# Mutating an antibody Fv against a PqqD family chaperone

The target was the PqqD family peptide modification chaperone from Paenibacillus macerans: MSNICKKIKSPCHKVQDDLYLVLSPVGNMVALNESLYFIWDNCNGRKSSHDMAVKLYDLCTNKHEININQMESDIDDAIVSLLEDQLIVRV

The starting Fv, with VH and VL each numbered sequentially, was: VH: EVQLQQSGAELVRPGASVKLSCTASGFTFSLFRLHWVKQRPEQGLEWIGRISFMFGIERYAPKFQDKATITADTSSNTAYLQLSSLTSEDTAVYYCTREDNGKLGVLDYWGQGTTLTVSS VL: DIQMTQTTSSLSASLGDRVTISCRASQDFGKHVNWYQQKPDGTVKLLIYYASKLGSGVPSRFSGSGSGTDYSLTISNLEQEDIATYFCQQNRYRNYTFGGGTKLEIK

Here is the predicted structure of the unmutated complex.
């Protein structure tokens, strides 16, 4: 799913390595790991899953071991989870 | 040689929780997705969900969202399936399986299965 | 939602026979259909991916075909080791689903 999404402005606090707590608009405390936080923070109403996959791929030091299509599919899974937690909306 | 070695059979009481394990060898664990599949006696296969080891991102079939939790420990090349609030409907063989990282959705290697029996 | 149907739950055939196992999808999967073999001891192996492509190490007597909503697995020259249950699986949509299985027995 290559949907364009925008994050909902929400209080967020890094509480430890690999753990962020975000207060959703409906009052739920949602735990995000580093990867989910990155994806949430990069949902700006203009980037697709593919655009985010390219960005993450460019940051990797082991590019030759990484399949970008799998990375995009992982980001699509993350987007579905963030939509279900009401941290992003489709645009 | 690619191998997925699953934990041994479990006999548990209704209402309890259980954690099944799947240890990988022969491949770079963090580059793959791992899936869990349920098979009840005389029934077909049911996809439970998957985890991406690189990102720690999980996806579940709707039927299992409140039943199953998939986790991983990349330092030990091990994935886990935790099942909560066990009932007789959870009595099944549970398989872990690897998704080919070049062929999305193709489950190319399977563990031997773990039998879970939920009995009073 | 998305369903895979194997209407034949069991088949009997003789050694050397040509056997065809069918799988019907609830909607068009665009050849994103895989086939798996489960031996009586529970061992599961990939046979066919993307409707027609052979998995690694799979004997050429196995073949797959189909498109749209209708897919099939064919075993030519049936051998004793082919006693197993065969499952189709869709991988077009991210919540994968399997058929109910077709158990193959040698008479």
């Amino acid at each position: 799913m290559s949907n364009i999404c925008k994050k909902i402005k929400s209080p967020c606090h890094k509480v430890q390595d690999d753990l962020y707590l975000v207060l959703s608009p409906v009052g739920n405390m949602v735990a995000l790991n580093e990867s989910l936080y990155f994806i949430w923070d990069n949902c700006n109403g203009r980037k697709s899953s593919h655009d985010m996959a390219v960005k993450l791929y460019d940051l990797c030091t082991n590019k030759h071991e990484i399949n970008i299509n799998q990375m995009e599919s992982d980001i699509d899974d993350a987007i579905v989870s963030l939509l279900e937690d009401q941290l992003i909306v489709r645009v | 040689e690619v191998q997925l070695q699953q934990s041994g059979a479990e006999l548990v009481r209704p209402g309890a929780s259980v954690k099944l394990s799947c240890t990988a060898s022969g491949f770079t664990f963090s580059l793959f997705r791992l899936h869990w599949v349920k098979q009840r006696p005389e029934q077909g296969l049911e996809w439970i969900g998957r985890i991406s080891f690189m990102f720690g991102i999980e996806r579940y079939a709707p039927k299992f969202q409140d039943k199953a939790t998939i986790t991983a420990d990349t330092s030990s090349n091990t994935a886990y399936l935790q099942l909560s609030s066990l009932t007789s409907e959870d009595t099944a063989v549970y398989y872990c399986t690897r998704e080919d990282n070049g062929k999305l959705g193709v489950l190319d290697y399977w563990g031997q299965g773990t039998t879970l029996t939920v009995s009073s | 939602d998305i369903q895979m149907t194997q209407t034949t739950s069991s088949l009997s055939a003789s050694l050397g026979d040509r056997v065809t196992i069918s799988c019907r999808a609830s909607q068009d999967f665009g050849k994103h259909v895989n086939w798996y073999q489960q031996k009586p001891d529970g061992t599961v192996k990939l046979l066919i991916y993307y409707a027609s492509k052979l998995g690694s190490g799979v004997p050429s007597r196995f073949s797959g075909s189909g498109s749209g909503t209708d897919y099939s697995l064919t075993i030519s020259n049936l051998e004793q080791e082919d006693i197993a249950t065969y499952f189709c699986q869709q991988n077009r949509y991210r919540n994968y689903t399997f058929g109910g299985g077709t158990k193959l027995e040698i008479k």

All structures and binding effects described here were predicted computationally, and none was measured in an experiment.

## VH N101P and VL R94K

VH N101P with VL R94K was expected to help, and this mutant became the current lead. In CDR-H3, proline gave up a backbone hydrogen bond to target N67. In CDR-L3, lysine kept the salt bridge to target D77 but lost arginine's packing against D76. Elsewhere, VH F55 exchanged target M71 for L36 and I39. Better hydrophobic seating may have outweighed the losses, though neither mutation could be credited alone.

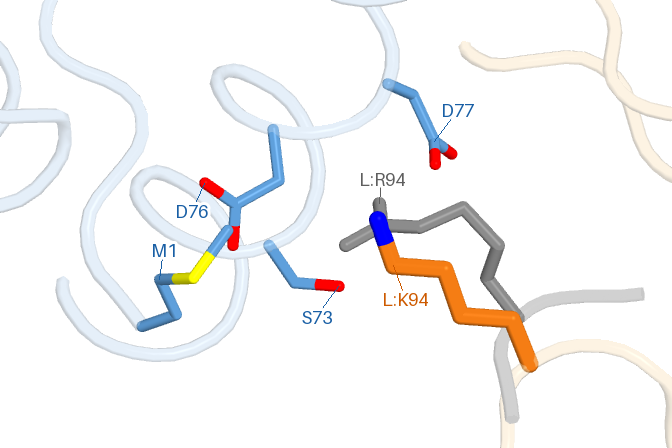
VL R94K, with the old side chain gray, the new one orange, and target M1, S73, D76 and D77 blue. Dashes in these pictures mark polar contacts in a single prediction; a bond that most other predictions lack is treated as absent in the text.

## VH L31Y and S52I

The predicted effect of VH L31Y with S52I was positive, and both were carried forward. Leucine in CDR-H1 had contacted target E65 and Q70. Tyrosine instead lay against the target loop at C60, T61, N62 and I66 and hydrogen-bonded to T61, a plausible fit for a broad ring with a polar tip. VH T28 also gained hydrogen bonds to target N62 and E65. In CDR-H2, isoleucine sacrificed serine's hydrogen bond to target D74 but packed against both D74 and D77.

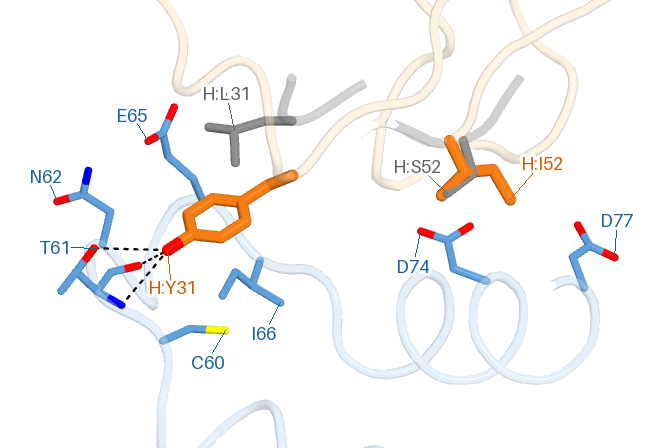
VH L31Y and S52I with target C60, T61, N62, E65, I66, D74 and D77.

## VH F27A, R50Y and I57V

Together, VH F27A, R50Y and I57V were predicted to be roughly neutral, so the current lead stayed. Alanine lost a marginal contact with target E65, and tyrosine replaced the salt bridge to target D77 with a hydrogen bond and packing. Valine kept target D77 while trading A78 for L36 and S81. The charge at VH 50 therefore seemed replaceable, at least in this combination.

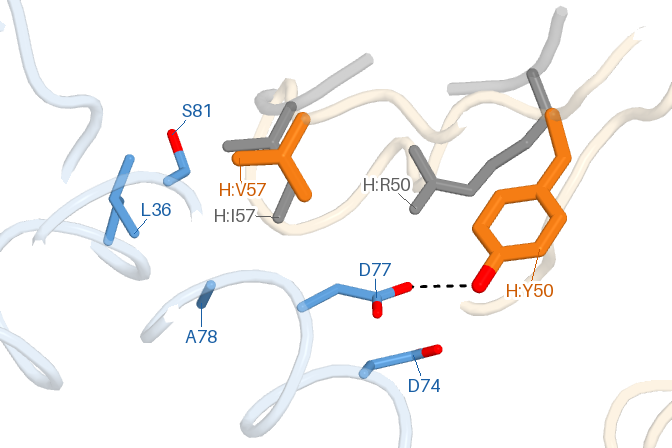
VH I57V and R50Y with target L36, D74, D77, A78 and S81.

## VH I52N and VL K94H

VH I52N with VL K94H was expected to hurt badly. Asparagine still rested on target D74 but no longer on D77, while histidine, shorter than lysine and mostly uncharged, lost the salt bridge to that same D77. Withdrawing both side chains from this aspartate probably contributed, as may the loss of hydrogen bonds from VH T28 to the target loop.

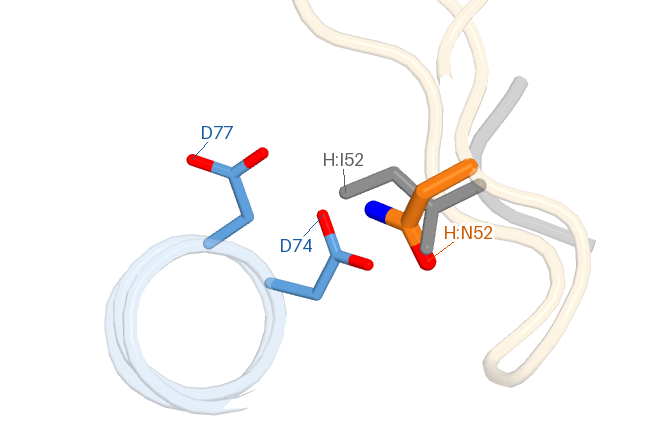
VH I52N beside target D74 and D77.

## VH R33Q and F55Y

For VH R33Q with F55Y, the predicted effect was strongly negative. The mutant could not be placed reliably, leaving only the old contacts as evidence. VH R33 had formed salt bridges to target D74 and D77, which neutral glutamine cannot do. VH F55 had occupied a largely hydrophobic patch including target L36, I39, L56 and I75, where an added hydroxyl might be costly to bury.

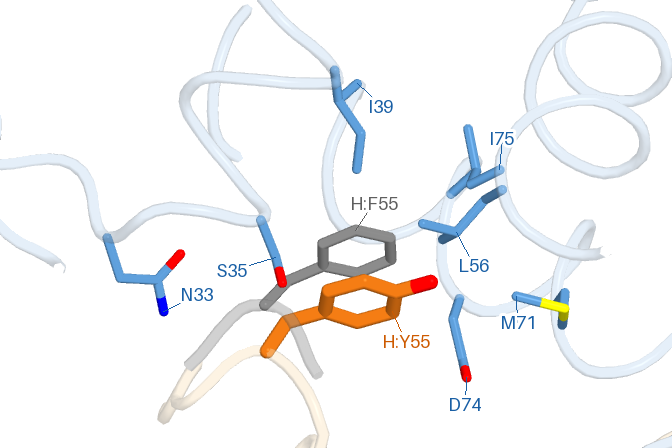
VH F55Y among target N33, S35, I39, L56, M71, D74 and I75.

## VH I52K and E99R

VH I52K with E99R was expected to hurt severely. No dependable binding geometry emerged. Isoleucine had packed against target D74 and D77, while glutamate had only grazed target Q70. Positive charge might seem suited to this acidic surface, but these long side chains may have crowded a region already served by VH R33 and R50.

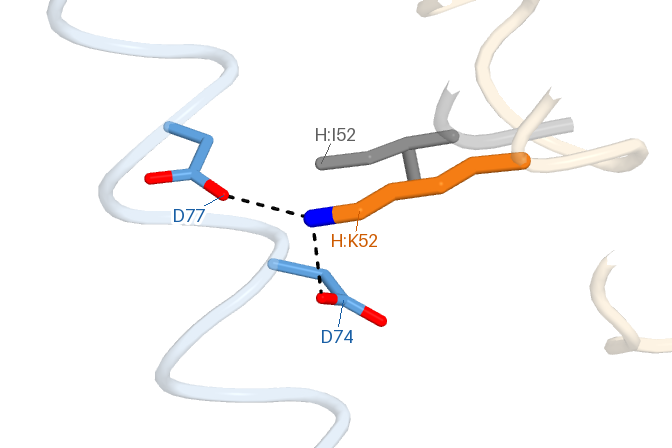
VH I52K with target D74 and D77.

## VH I52Y and P101K

Pairing VH I52Y with P101K had a large negative predicted effect. The arrangement of the complex was uncertain. Tyrosine may have been too bulky for isoleucine's place against target D74 and D77. Proline had scarcely met target N67 and Q70, but replacing it could have loosened CDR-H3.

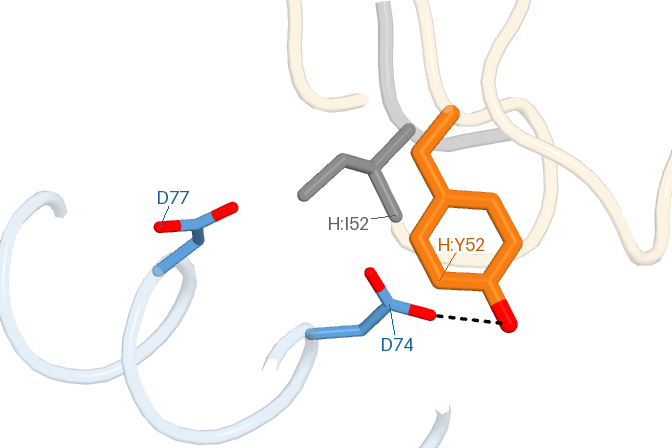
VH I52Y next to target D74 and D77.

## VH M54Q and F55N

VH M54Q with F55N was expected to hurt greatly. In the current lead, methionine lay against target L56 and M71, next to phenylalanine on the hydrophobic patch. Polar amides would presumably be poor partners for that surface, although the mutant gave no trustworthy structure in which to check this.

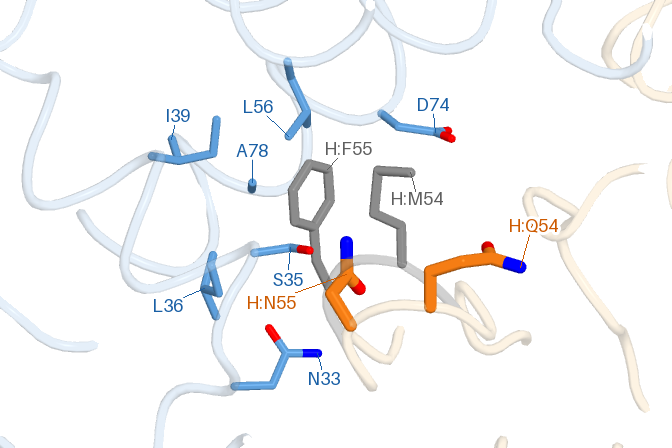
VH F55N and M54Q laid onto the earlier design's pose, with target N33, S35, L36, I39, L56, D74 and A78.

## VH R50Y and F55L

The predicted effect of VH R50Y with F55L was sharply negative. Tyrosine hardly reached target D77. Leucine made a backbone hydrogen bond to target N33 but retained only D74 from phenylalanine's broad footprint. Because VH R50Y had been tolerated in another combination, suspicion fell on F55L, suggesting that hydrophobicity without the ring's size and shape was insufficient.

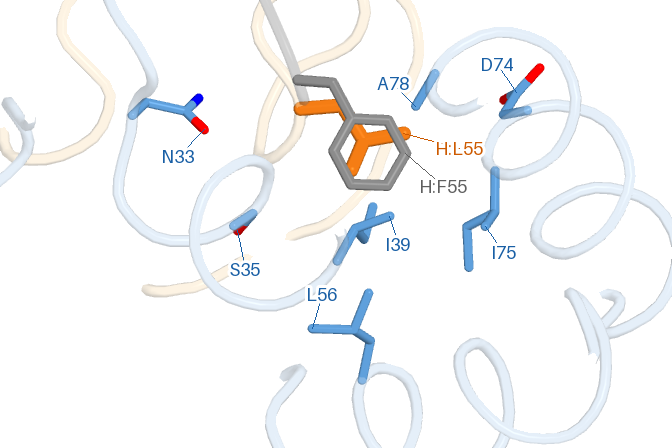
VH F55L with target N33, S35, I39, L56, D74, I75 and A78.

## VH Y31M, VH F55V and VL K94H

The mutant carrying VH Y31M, VH F55V and VL K94H had a strongly negative predicted effect. Its placement was too uncertain to assign contacts. It lacked the rings that had covered the target's C60 to I66 loop and hydrophobic patch, as well as the lysine paired with target D77, and any of these losses could have mattered.

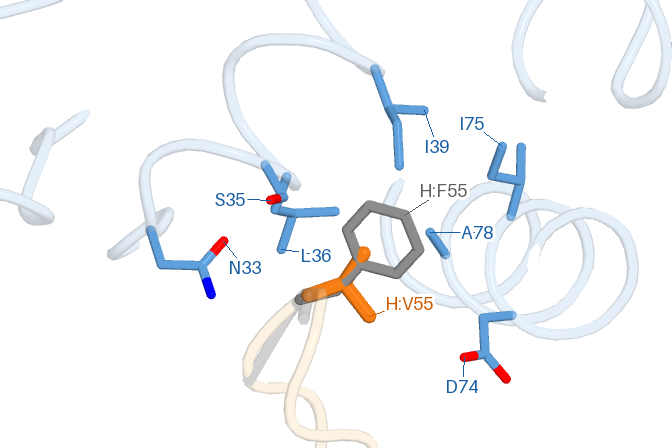
VH F55V with target N33, S35, L36, I39, D74, I75 and A78.

## VH R33S, R50L and L104F

Combining VH R33S, R50L and L104F was expected to hurt badly. No convincing complex was obtained. Removing both arginines stripped away much of the charge facing target D74 and D77, which seemed the likeliest cause. The effect of a larger ring where VH L104 had met target Q70 could not be separated out.

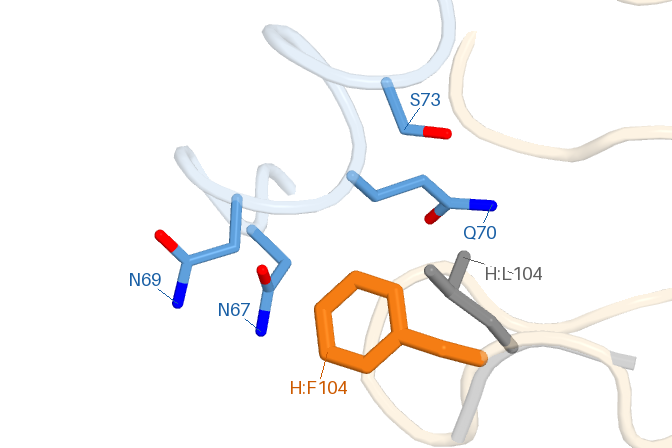
VH L104F laid onto the earlier design's pose, with target N67, N69, Q70 and S73.

## VH Y31M and I52G

For VH Y31M with I52G, the predicted effect was large and negative. Methionine kept target I66 and made a backbone hydrogen bond to Q70, but abandoned C60, T61 and N62. Glycine, having no side chain, lost the packing against target D74 and D77. VH T28 also lost its hydrogen bonds to the target loop, so the contacts gained with VH L31Y and S52I were largely undone.

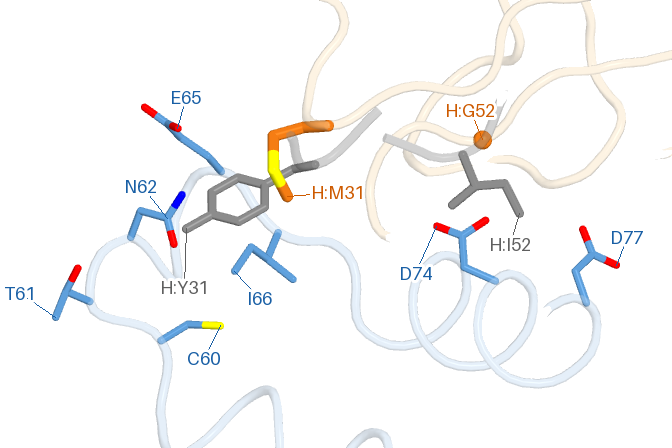
VH Y31M and I52G with target C60, T61, N62, E65, I66, D74 and D77.

## VH F55S and L104H

VH F55S with L104H was expected to hurt severely. The binding mode was unresolved, but small, polar serine seemed unlikely to cover target L36, I39, L56 and I75 as phenylalanine had. Histidine might also have disturbed the packing against target Q70.

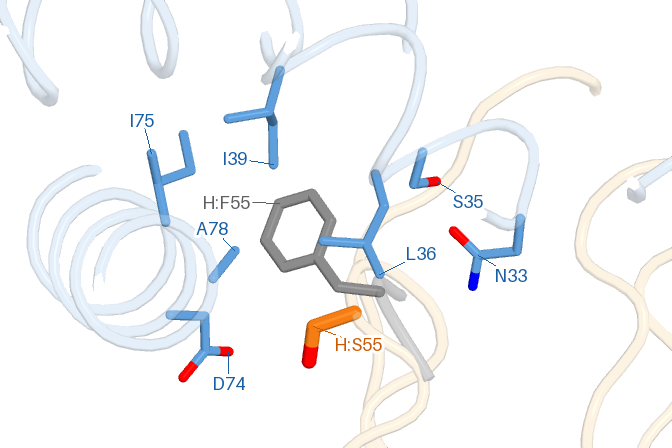
VH F55S among target N33, S35, L36, I39, D74, I75 and A78.

## VH E99N and VL Y93S

VH E99N with VL Y93S was expected to help, and the mutant became the current lead. Asparagine only brushed target Q70, as glutamate had, and neither residue at VL 93 held a persistent target contact. The contacts thus did not explain the gain, although removing a negative charge near an acidic surface was one possibility.

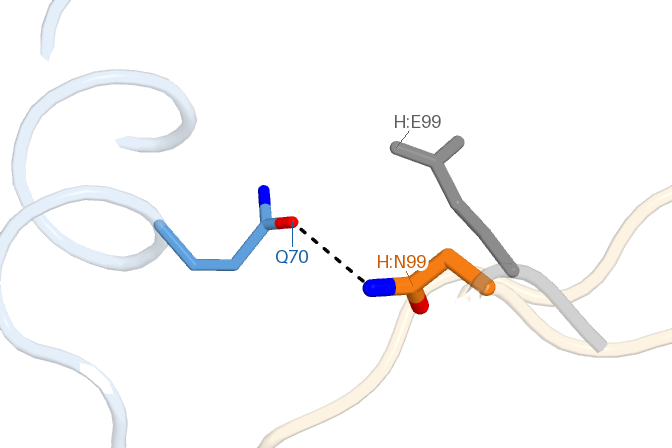
VH E99N beside target Q70.

## VH F32V, F53V and G102D

The predicted effect of VH F32V, F53V and G102D was strongly positive, and all three entered the current lead. VH 32 lost a faint contact with target E65, while VH 53 and 102 remained at the fringes of target N33 and N67, respectively. VH Y31 picked up packing against target N62, also seen in earlier designs. So little change could not account for so large an effect, which may have arisen within the antibody loops.

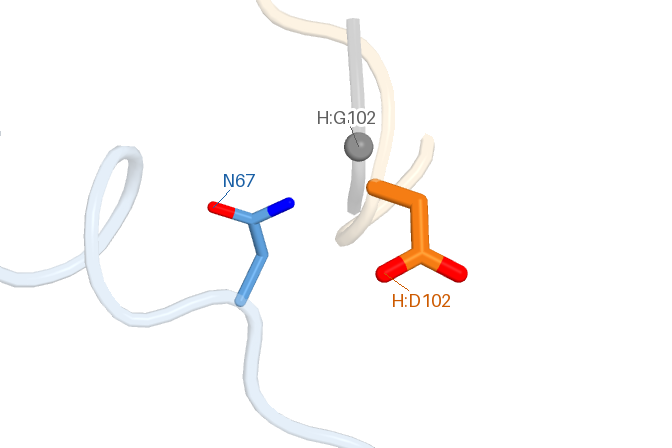
VH G102D beside target N67.

## VH F55G, VH P101T and VL K94E

Together, VH F55G, VH P101T and VL K94E were expected to hurt greatly. The mutant had no reliable orientation on the target. Glycine removed the ring from the hydrophobic patch, and glutamate probably repelled target D77, lysine's former partner. Proline had made only glancing contacts, so the part played by threonine was unclear.

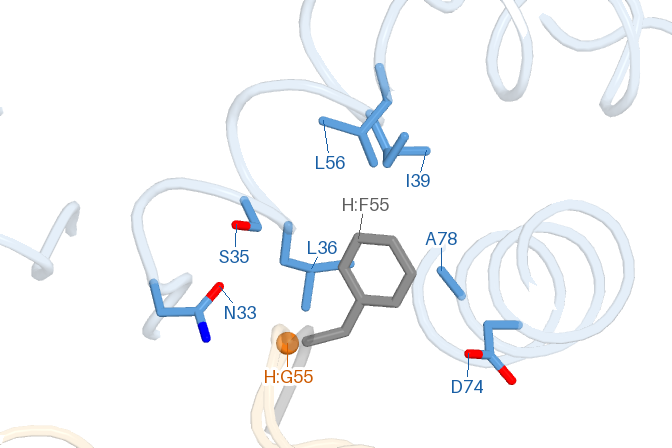
VH F55G laid onto the earlier design's pose, with target N33, S35, L36, I39, L56, D74 and A78.

## VH V53G and D102W

VH V53G with D102W had a negative predicted effect. Glycine lost a slight contact with target N33, while tryptophan packed against target I66 and N67, where aspartate had only skimmed N67. However, VH Y31 lost its packing against target C60 and T61, and VH T28 its hydrogen bond to target N62. The bulky indole may have gained its contacts at the expense of CDR-H1.

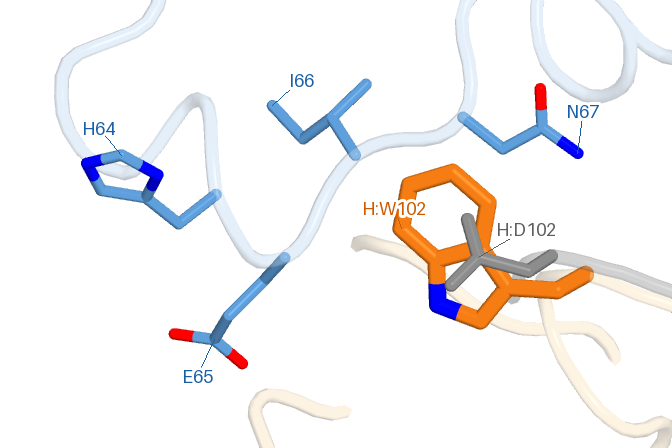
VH D102W with target H64, E65, I66 and N67.

## VH Y31F and I52L

VH Y31F with I52L was expected to hurt, and neither was kept. Phenylalanine stayed on the target loop and added E65, but lost the packing and hydrogen bond to T61. Leucine reached target D74 but not D77. The tyrosine hydroxyl, the branching of isoleucine, or both therefore appeared to matter.

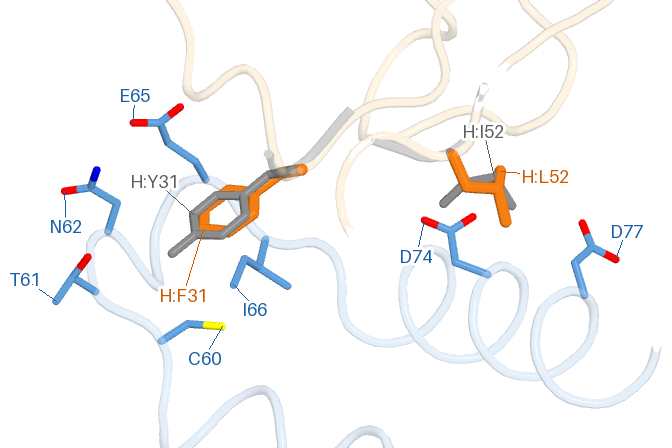
VH Y31F and I52L with target C60, T61, N62, E65, I66, D74 and D77.

## The design and its interface

The best design overall, predicted to be far better than the start, carried VH L31Y, F32V, S52I, F53V, E99N, N101P and G102D with VL Y93S and R94K: VH: EVQLQQSGAELVRPGASVKLSCTASGFTFSYVRLHWVKQRPEQGLEWIGRIIVMFGIERYAPKFQDKATITADTSSNTAYLQLSSLTSEDTAVYYCTRNDPDKLGVLDYWGQGTTLTVSS VL: DIQMTQTTSSLSASLGDRVTISCRASQDFGKHVNWYQQKPDGTVKLLIYYASKLGSGVPSRFSGSGSGTDYSLTISNLEQEDIATYFCQQNRSKNYTFGGGTKLEIK

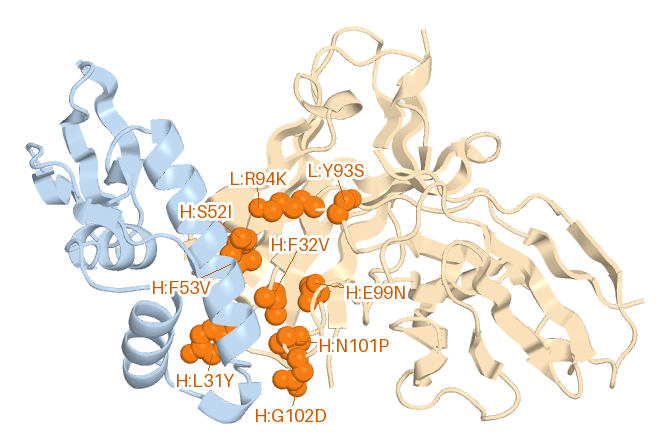
The whole final complex, with the target pale blue, the binder pale orange and side chains that differ from the start as orange spheres.

The predictions favored phenylalanine at VH 55 against target L36, I39, L56 and I75, flanked by the nonpolar VH M54 and I57. Around target D74 and D77, they favored positive charge from VH R33 and VL K94, with VH R50 apparently more negotiable, and a compact, beta-branched isoleucine at VH 52. On the target's C60 to I66 loop, they favored a hydrogen-bonding aromatic ring at VH 31, supported by the small, polar VH T28. At the margins, valines at VH 32 and 53 with aspartate at VH 102 were preferred as a set.

Since mutations always came in groups, these preferences remained inferences. The predictions argued against replacing VH F55 or I52 even with close relatives, removing the charge at VH 33 or VL 94, and adding bulk at VH 102 at the cost of the VH Y31 contacts.